The target is a PH domain-containing protein from Rhodococcus, possibly just one domain of it. The site is a helical surface rich in charged side chains, and the binder is a 119-residue nanobody.

Target sequence: MRLVTADDNFPLAGDADHEQASVWVEMLDREIDEVSAAIEKTEQKALAEHRVGAVDRARRFDAEVERLGAQLRELHRMRRNLTDRFS

Starting nanobody: EVQLVESGGGVVQPGGSLRLSCAASGFTVGEHVKYWYRQAAGIERELIASIYERGGTKYVDSVKGRFTISRDNSENTMYLQMNSLRAEDTGLYYCATSAEVDGKWVKVWGQGTLVTVSS

This is the structural model for those sequences.
Amino acid sequence: MRLVTADDNFPLAGDADHEQASVWVEMLDREIDEVSAAIEKTEQKALAEHRVGAVDRARRFDAEVERLGAQLRELHRMRRNLTDRFS
Amino acid sequence: EVQLVESGGGVVQPGGSLRLSCAASGFTVGEHVKYWYRQAAGIERELIASIYERGGTKYVDSVKGRFTISRDNSENTMYLQMNSLRAEDTGLYYCATSAEVDGKWVKVWGQGTLVTVSS
């Protein structure tokens, strides 16, 4: 999974910069979709383990969901920064 | 703050159709992954449909071909079109989205709308 961090250098503003920002937003949306799908899959695993009383395995999946949620939060933050800057 | 309000539930006959709406406020529908869940009596909520940032969709097998998730970004609303309804589709239907609450990315839920499929 590929992430763009908050400290990455984005192109400067302008007409070409708006077009380039649209490309970066599309890339972030792809990553957001991938992380979201991973969360869905991991939540299903956590639920299944909870149902059978496998507390330790369920907790590991719950922790992974939390970790993926932190990644998702950062992706949305980067997306907001782009859209606020170039709108 | 992020809020979701479902509407459009009701009583329908088997084979009938119903369209659920989920009105969102505090965020833009096209900027977050959106979900429909349902909960039948006596069981846990289950994810049945997802619509992603790029418009891709995913469904559980039991509703594929019968249900369609969609969104209207100009109305900040998401929809679930339910066709060929069956008795086993009866339940509370929730929309949900992921949003940041208290520094964490968590699911935010609506209150639910009831769908009853009976003759």

Numbering runs sequentially along each chain, without an antibody scheme. All structures and outcomes here are computed predictions about the interface, not measurements.

At the start, the nanobody's CDR2 loop faces target D29, R30 and D33, CDR1 reaches target S36, E40, H76 and R79, and CDR3 lies near target L72 and R73. Each round modifies the current lead, initially the starting design, and is compared with it.

## Round 1: E53V and S98H

Do E53V and S98H leave the nanobody binding its target better or worse than the current lead?

Result: Far better, by prediction. In CDR2, E53 holds a negative charge near target D29. Valine plausibly relieves that repulsion while still touching D29 and keeping the backbone hydrogen bond to target D33. In CDR3, H98 rests against target L72, which serine only grazes. Neither change can take sole credit, and both carry forward into the current lead.

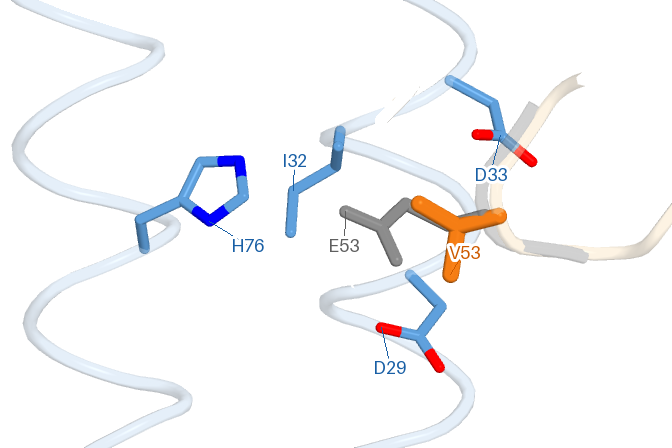
E53V beside target D29, I32, D33 and H76, with the old side chain gray, the new one orange and target residues blue. The close-ups each come from a single predicted structure, whose polar contacts are dashed; the text counts only contacts that most of the models share.

## Round 2: Y52F and R54K

Is the variant with Y52F and R54K worth synthesizing for tighter binding?

Result: No, it is predicted to bind worse. Without its hydroxyl, CDR2 residue 52 loses its hydrogen bond and packing with target E40. K54 keeps arginine's salt bridge to target E26. The missing hydroxyl may be the cost, though it is not tested alone.

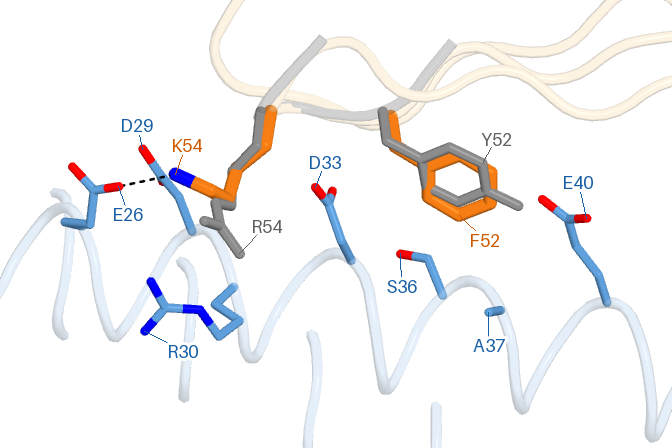
Y52F and R54K with target E26, D29, R30, D33 and E40.

## Round 3: V53K and R54Y

With V53K and R54Y, does the nanobody bind less well than the current lead?

Result: Yes, far less well in the model. K53 forms a salt bridge with target D29 but brings positive charge near target R79. Y54 gives up the salt bridge to target E26, and binder Y52 lets go of target E40. Either change could be responsible.

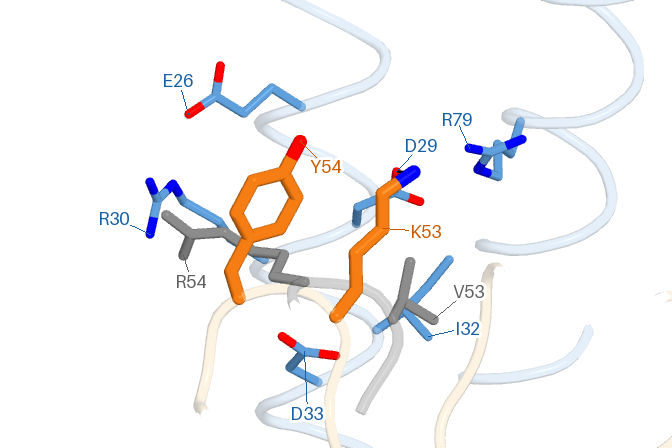
V53K and R54Y with target E26, D29, R30, D33 and R79.

## Round 4: V53P

Does V53P make a better, worse or equivalent binder?

Result: A far worse binder, as computed. Proline touches target D29 and I32, but the backbone hydrogen bond to target D33 disappears. Proline has no backbone NH to donate and restricts the loop's shape, which likely explains the loss.

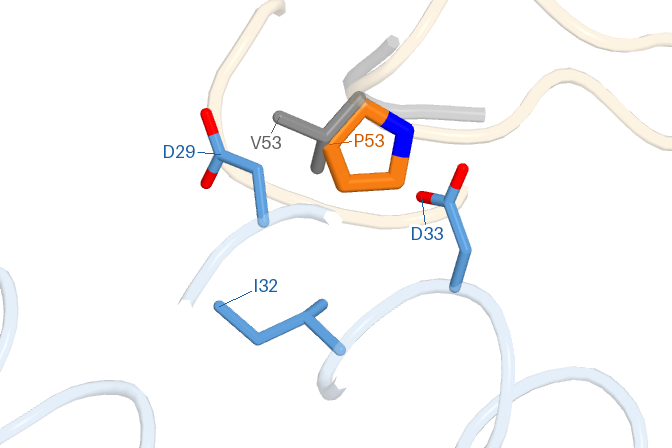
V53P beside target D29, I32 and D33.

## Round 5: R54N

Is R54N something I'd regret ordering?

Result: Not really; predicted binding is about unchanged. Asparagine keeps the backbone hydrogen bond to target D33 but loses the salt bridge to target E26 and the packing against D29 and R30. It also removes a positive charge near target R30, which may offset those losses. The current lead keeps R54.

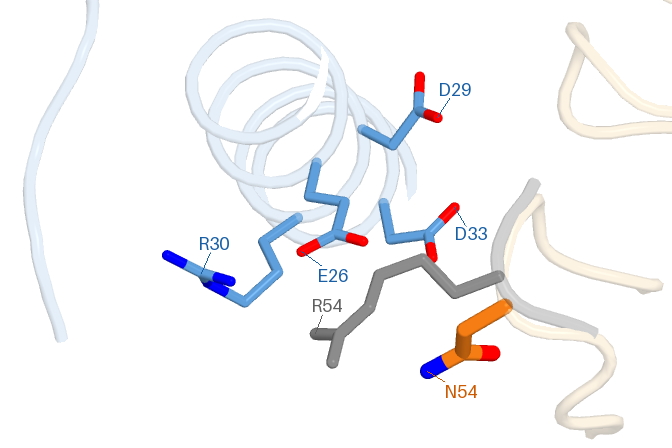
R54N with target E26, D29, R30 and D33.

## Round 6: G103W

Does G103W damage binding to the target?

Result: It doesn't; modelled binding is stable. This CDR3 glycine only brushes target R73, and tryptophan finds no lasting contact. The large ring seems to add nothing to the interface, and it is not kept.

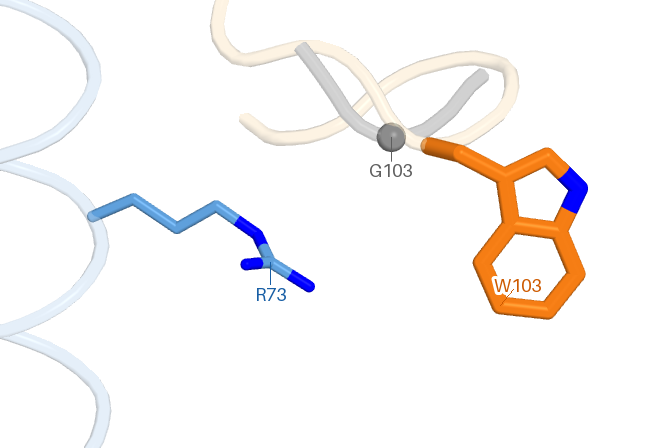
G103W and target R73.

## Round 7: R54S

Does the R54S variant bind the target better or worse than the current lead?

Result: Worse, according to the prediction. Serine hydrogen-bonds to target D33 and retains the backbone bond there, but gives up arginine's contacts with target E26, D29 and R30. Asparagine loses those too without a penalty, so the contacts don't explain the difference.

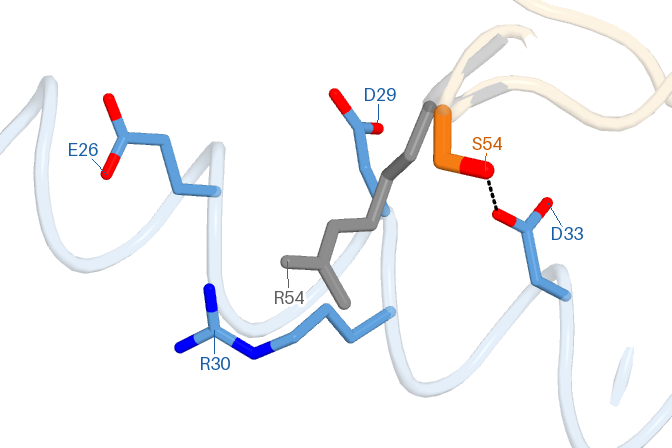
R54S with target E26, D29, R30 and D33.

## Round 8: H32G and Y52A

If tighter binding is the goal, are H32G and Y52A worth making together?

Result: No, expected binding is far worse. Glycine in CDR1 all but abandons target H76, where histidine rests. A52 still touches target D33 but no longer reaches A37 or E40. The salt bridge from binder E31 to target R79 also goes. Removing the rings probably leaves this surface poorly covered, though the blame can't be divided.

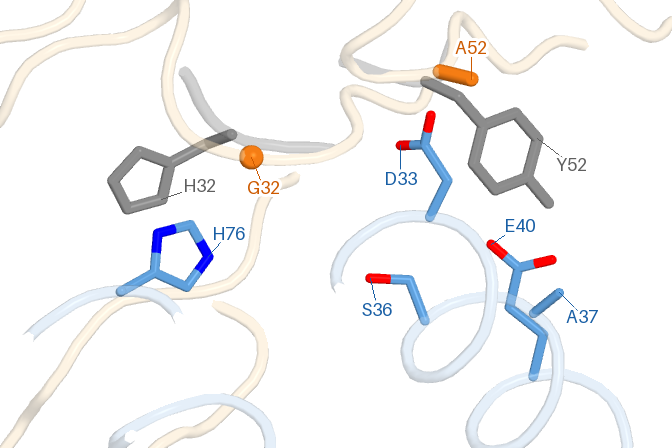
H32G and Y52A with target D33, A37, E40 and H76.

## Round 9: H32G and Y35F

Does the variant with H32G and Y35F bind less well than the current lead?

Result: Yes, predicted binding is much weaker. G32 again makes scant contact with target H76, and binder E31 again loses its salt bridge to target R79. In CDR1, F35 stays against target E40 but cannot hydrogen-bond to it. H32G is the common suspect in this round and the previous one, but neither isolates it.

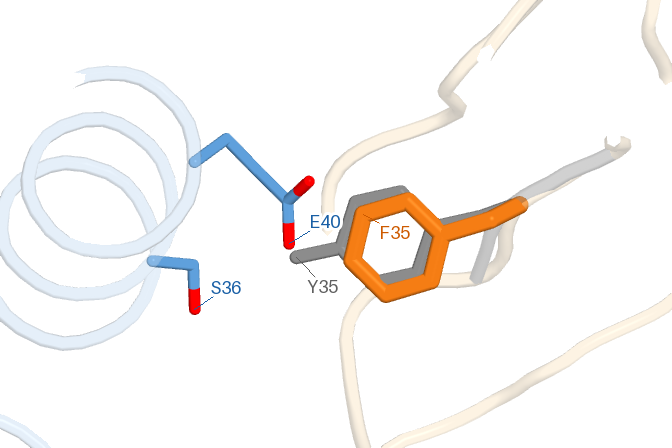
Y35F beside target S36 and E40.

## Round 10: W105I

How does W105I rate: better, worse or equivalent?

Result: A better binder in the model. In CDR3, isoleucine keeps tryptophan's contacts with target G69, L72 and R73 while dropping H76. Elsewhere, binder V33 meets target D33, binder Y35 hydrogen-bonds to the backbone of target S36, and binder Y37 replaces Y52 in bonding to target E40. Binder H98 leaves target L72. The smaller hydrophobic side chain may let the nanobody settle more comfortably against the helices. W105I joins the current lead.

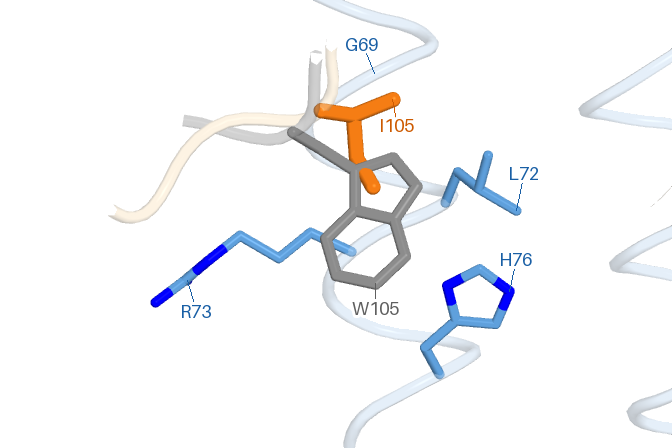
W105I with target G69, L72, R73 and H76.

## Round 11: V53P

Would I regret ordering V53P on the updated lead?

Result: Probably; computed binding gets far worse. Proline touches target I32 in place of D29 and again loses the backbone hydrogen bond to target D33. The new contacts of binder V33, Y35 and Y37 vanish too. The repeat strengthens the inference that position 53 needs its backbone NH.

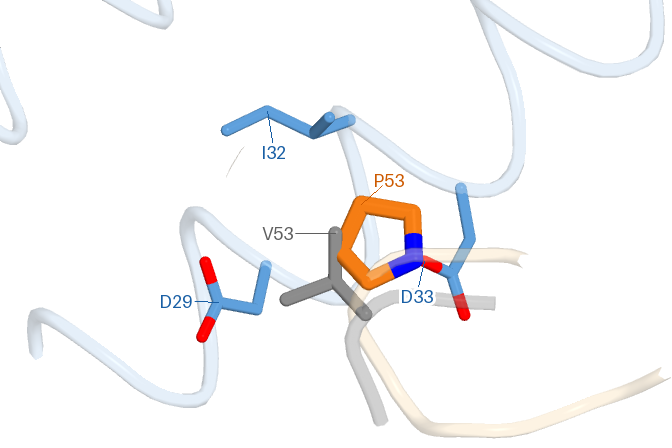
V53P with target D29, I32 and D33.

## Round 12: E100Y

Does E100Y harm binding?

Result: It does; predicted binding suffers. In CDR3, E100 forms a salt bridge with target R73. Tyrosine spreads across target L72, R73 and H76, hydrogen-bonding to H76 and the R73 backbone, while binder I105 loses touch with target L72. The broader contact apparently fails to repay the lost charge pair and the shifts around it.

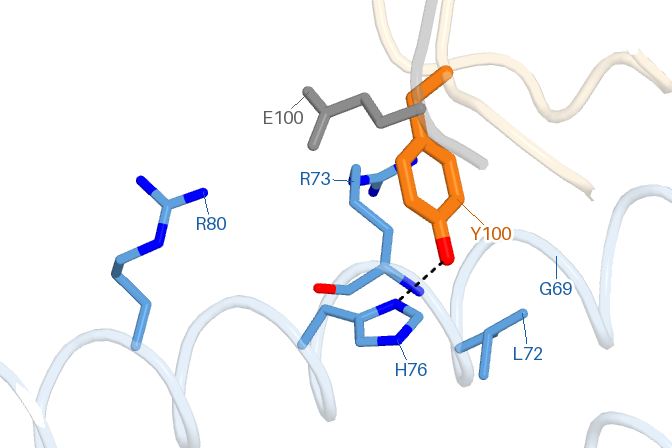
E100Y with target G69, L72, R73, H76 and R80.

## Round 13: V33N and R54Y

Do V33N and R54Y leave the nanobody holding its target more or less tightly than the current lead?

Result: Far less tightly, as modelled. In CDR1, N33 stays against target S36 but loses valine's contact with target D33. Y54 trades the salt bridge to target E26 for a hydrogen bond and packing. R54Y also appears in the large drop of round 3, which makes it suspect, but it has company each time.

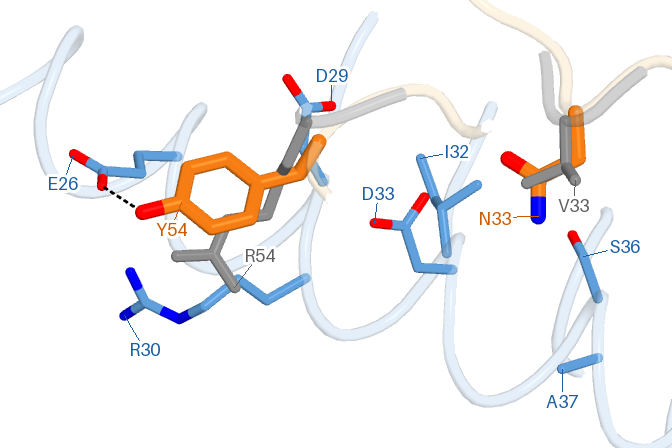
V33N and R54Y with target E26, D29, R30, D33 and S36.

## Round 14: E100D

Is E100D worth synthesizing to tighten binding?

Result: Probably not; predicted binding looks unchanged. Aspartate is shorter but preserves the packing and salt bridge with target R73. Set beside E100Y, this suggests that negative charge matters more here than exact length. E100 stays.

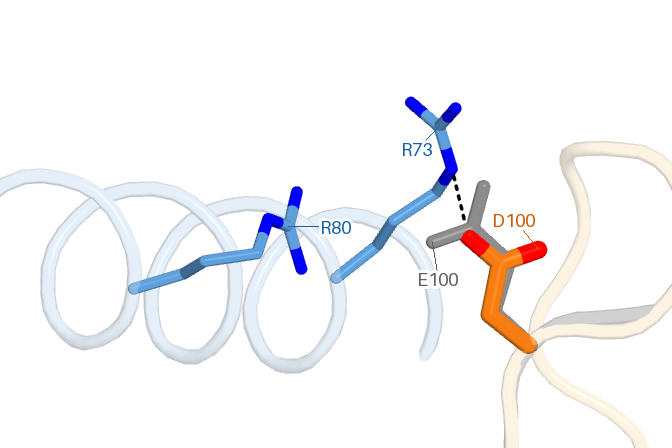
E100D with target R73 and R80.

## Round 15: G103E

Does the G103E variant bind less well than the current lead?

Result: No, about as well in the model. In this lead, G103 hydrogen-bonds to target R73 through its backbone. Glutamate keeps that bond and adds no contact of its own, which fits the flat outcome. Glycine remains.

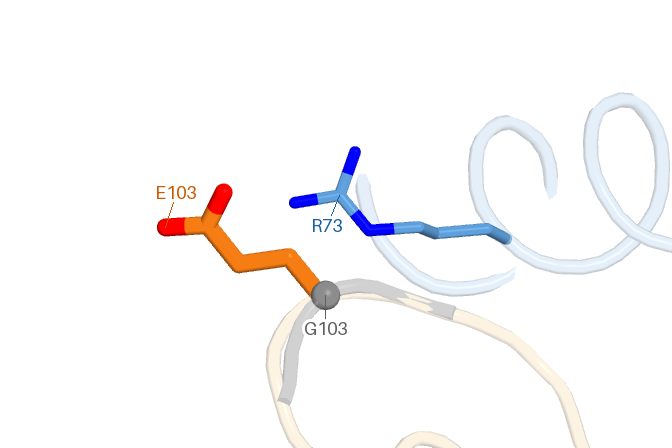
G103E beside target R73.

## Round 16: Y35W and R54K

Do Y35W and R54K give a better, worse or equivalent binder?

Result: Roughly equivalent, by prediction. W35 loses the hydrogen bond to the backbone of target S36 but lies across S36, A37 and E40. K54 keeps the backbone bond to target D33, shedding both the salt bridge to target E26 and the close approach to the positive charge of target R30. Gains and losses may cancel, and neither change is kept.

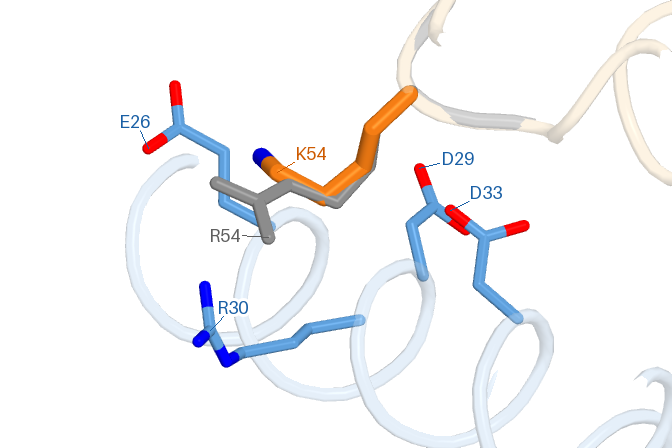
R54K with target E26, D29, R30 and D33.

## Round 17: G103W

Is G103W on this lead an order I'd regret?

Result: Not really; computed binding is about the same. This time tryptophan leans against target R73, and the backbone hydrogen bond survives. The added contact brings no evident benefit, so the current lead stands.

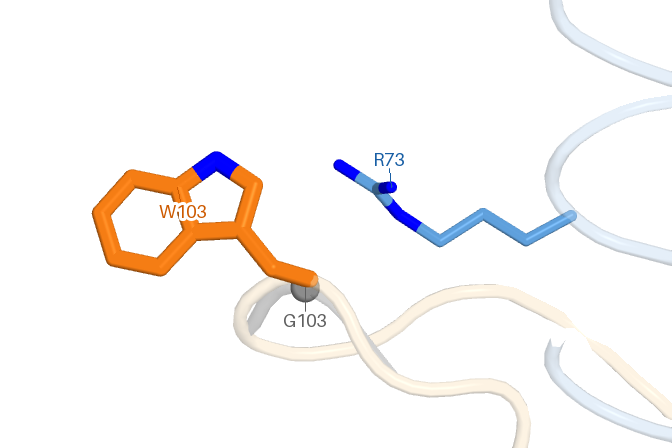
G103W beside target R73.

## Round 18: V53R

Does V53R damage binding?

Result: It does; modelled binding suffers badly. Arginine gains a salt bridge to target D29 and keeps the backbone bond to D33, but it also presses against positively charged target R79. Binder E31 loses its packing and salt bridge with that residue. As with lysine in round 3, a long positive side chain seems to cost more near R79 than it earns at D29.

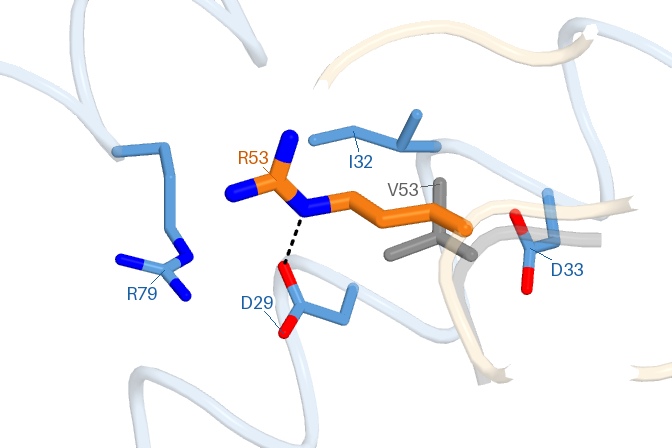
V53R with target D29, I32, D33 and R79.

## Round 19: G103D

With G103D, does the nanobody bind its target better or worse than the current lead?

Result: Neither; predicted binding is about equal. Aspartate keeps the backbone hydrogen bond to target R73 and adds a salt bridge to it. That arginine already pairs with binder E100, so another acid may have little to offer. The change is not carried forward.

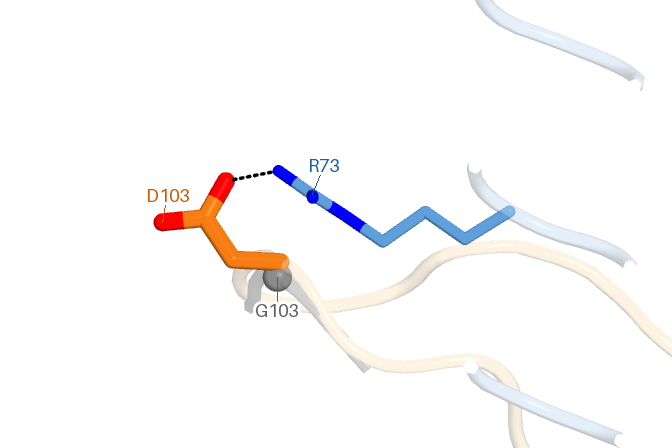
G103D beside target R73.

## What this target wants

The best design overall carries E53V, S98H and W105I. It is predicted to bind far better than the start, with a confidently modelled interface.

Final sequence: EVQLVESGGGVVQPGGSLRLSCAASGFTVGEHVKYWYRQAAGIERELIASIYVRGGTKYVDSVKGRFTISRDNSENTMYLQMNSLRAEDTGLYYCATHAEVDGKIVKVWGQGTLVTVSS

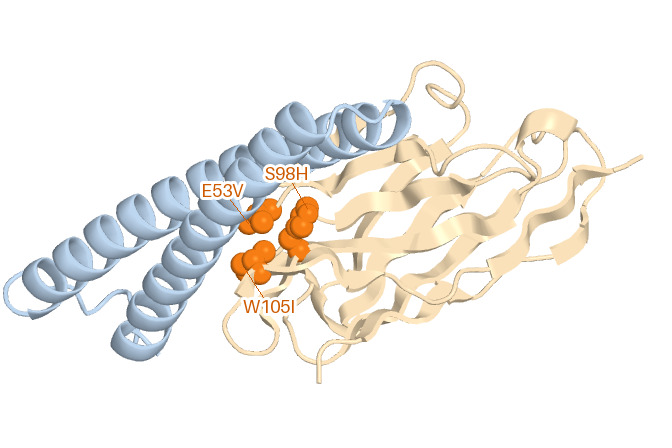
The final complex, with the target pale blue, the binder pale orange and side chains that differ from the start as orange spheres.

In CDR2, the predictions favor a compact, uncharged valine at 53, with the backbones of 53 and 54 hydrogen-bonded to target D33. Arginine at 54 reaches target E26, though asparagine does about as well. Tyrosine is the safest choice at 52, where replacements appear only in pairs.

Across the middle of the site, they favor keeping binder H32 against target H76, binder V33 against target D33 and S36, and an aromatic residue at 35 over target E40, although this evidence also comes from paired changes. In CDR3, they prefer isoleucine to tryptophan at 105 and an acid at 100 facing target R73. Binder H98 and K107 engage target E43, while binder E31 and E44 pair with target R79 and R51, respectively; none of these is tested alone. Position 103 accepts acids or tryptophan without gain.

The predictions argue against proline or long charged side chains at 53, serine and possibly tyrosine at 54, and tyrosine at 100. On this densely charged surface, they favor side chains that fit without disturbing the backbone bonds to target D33 or the charge pairs at target R73 and R79.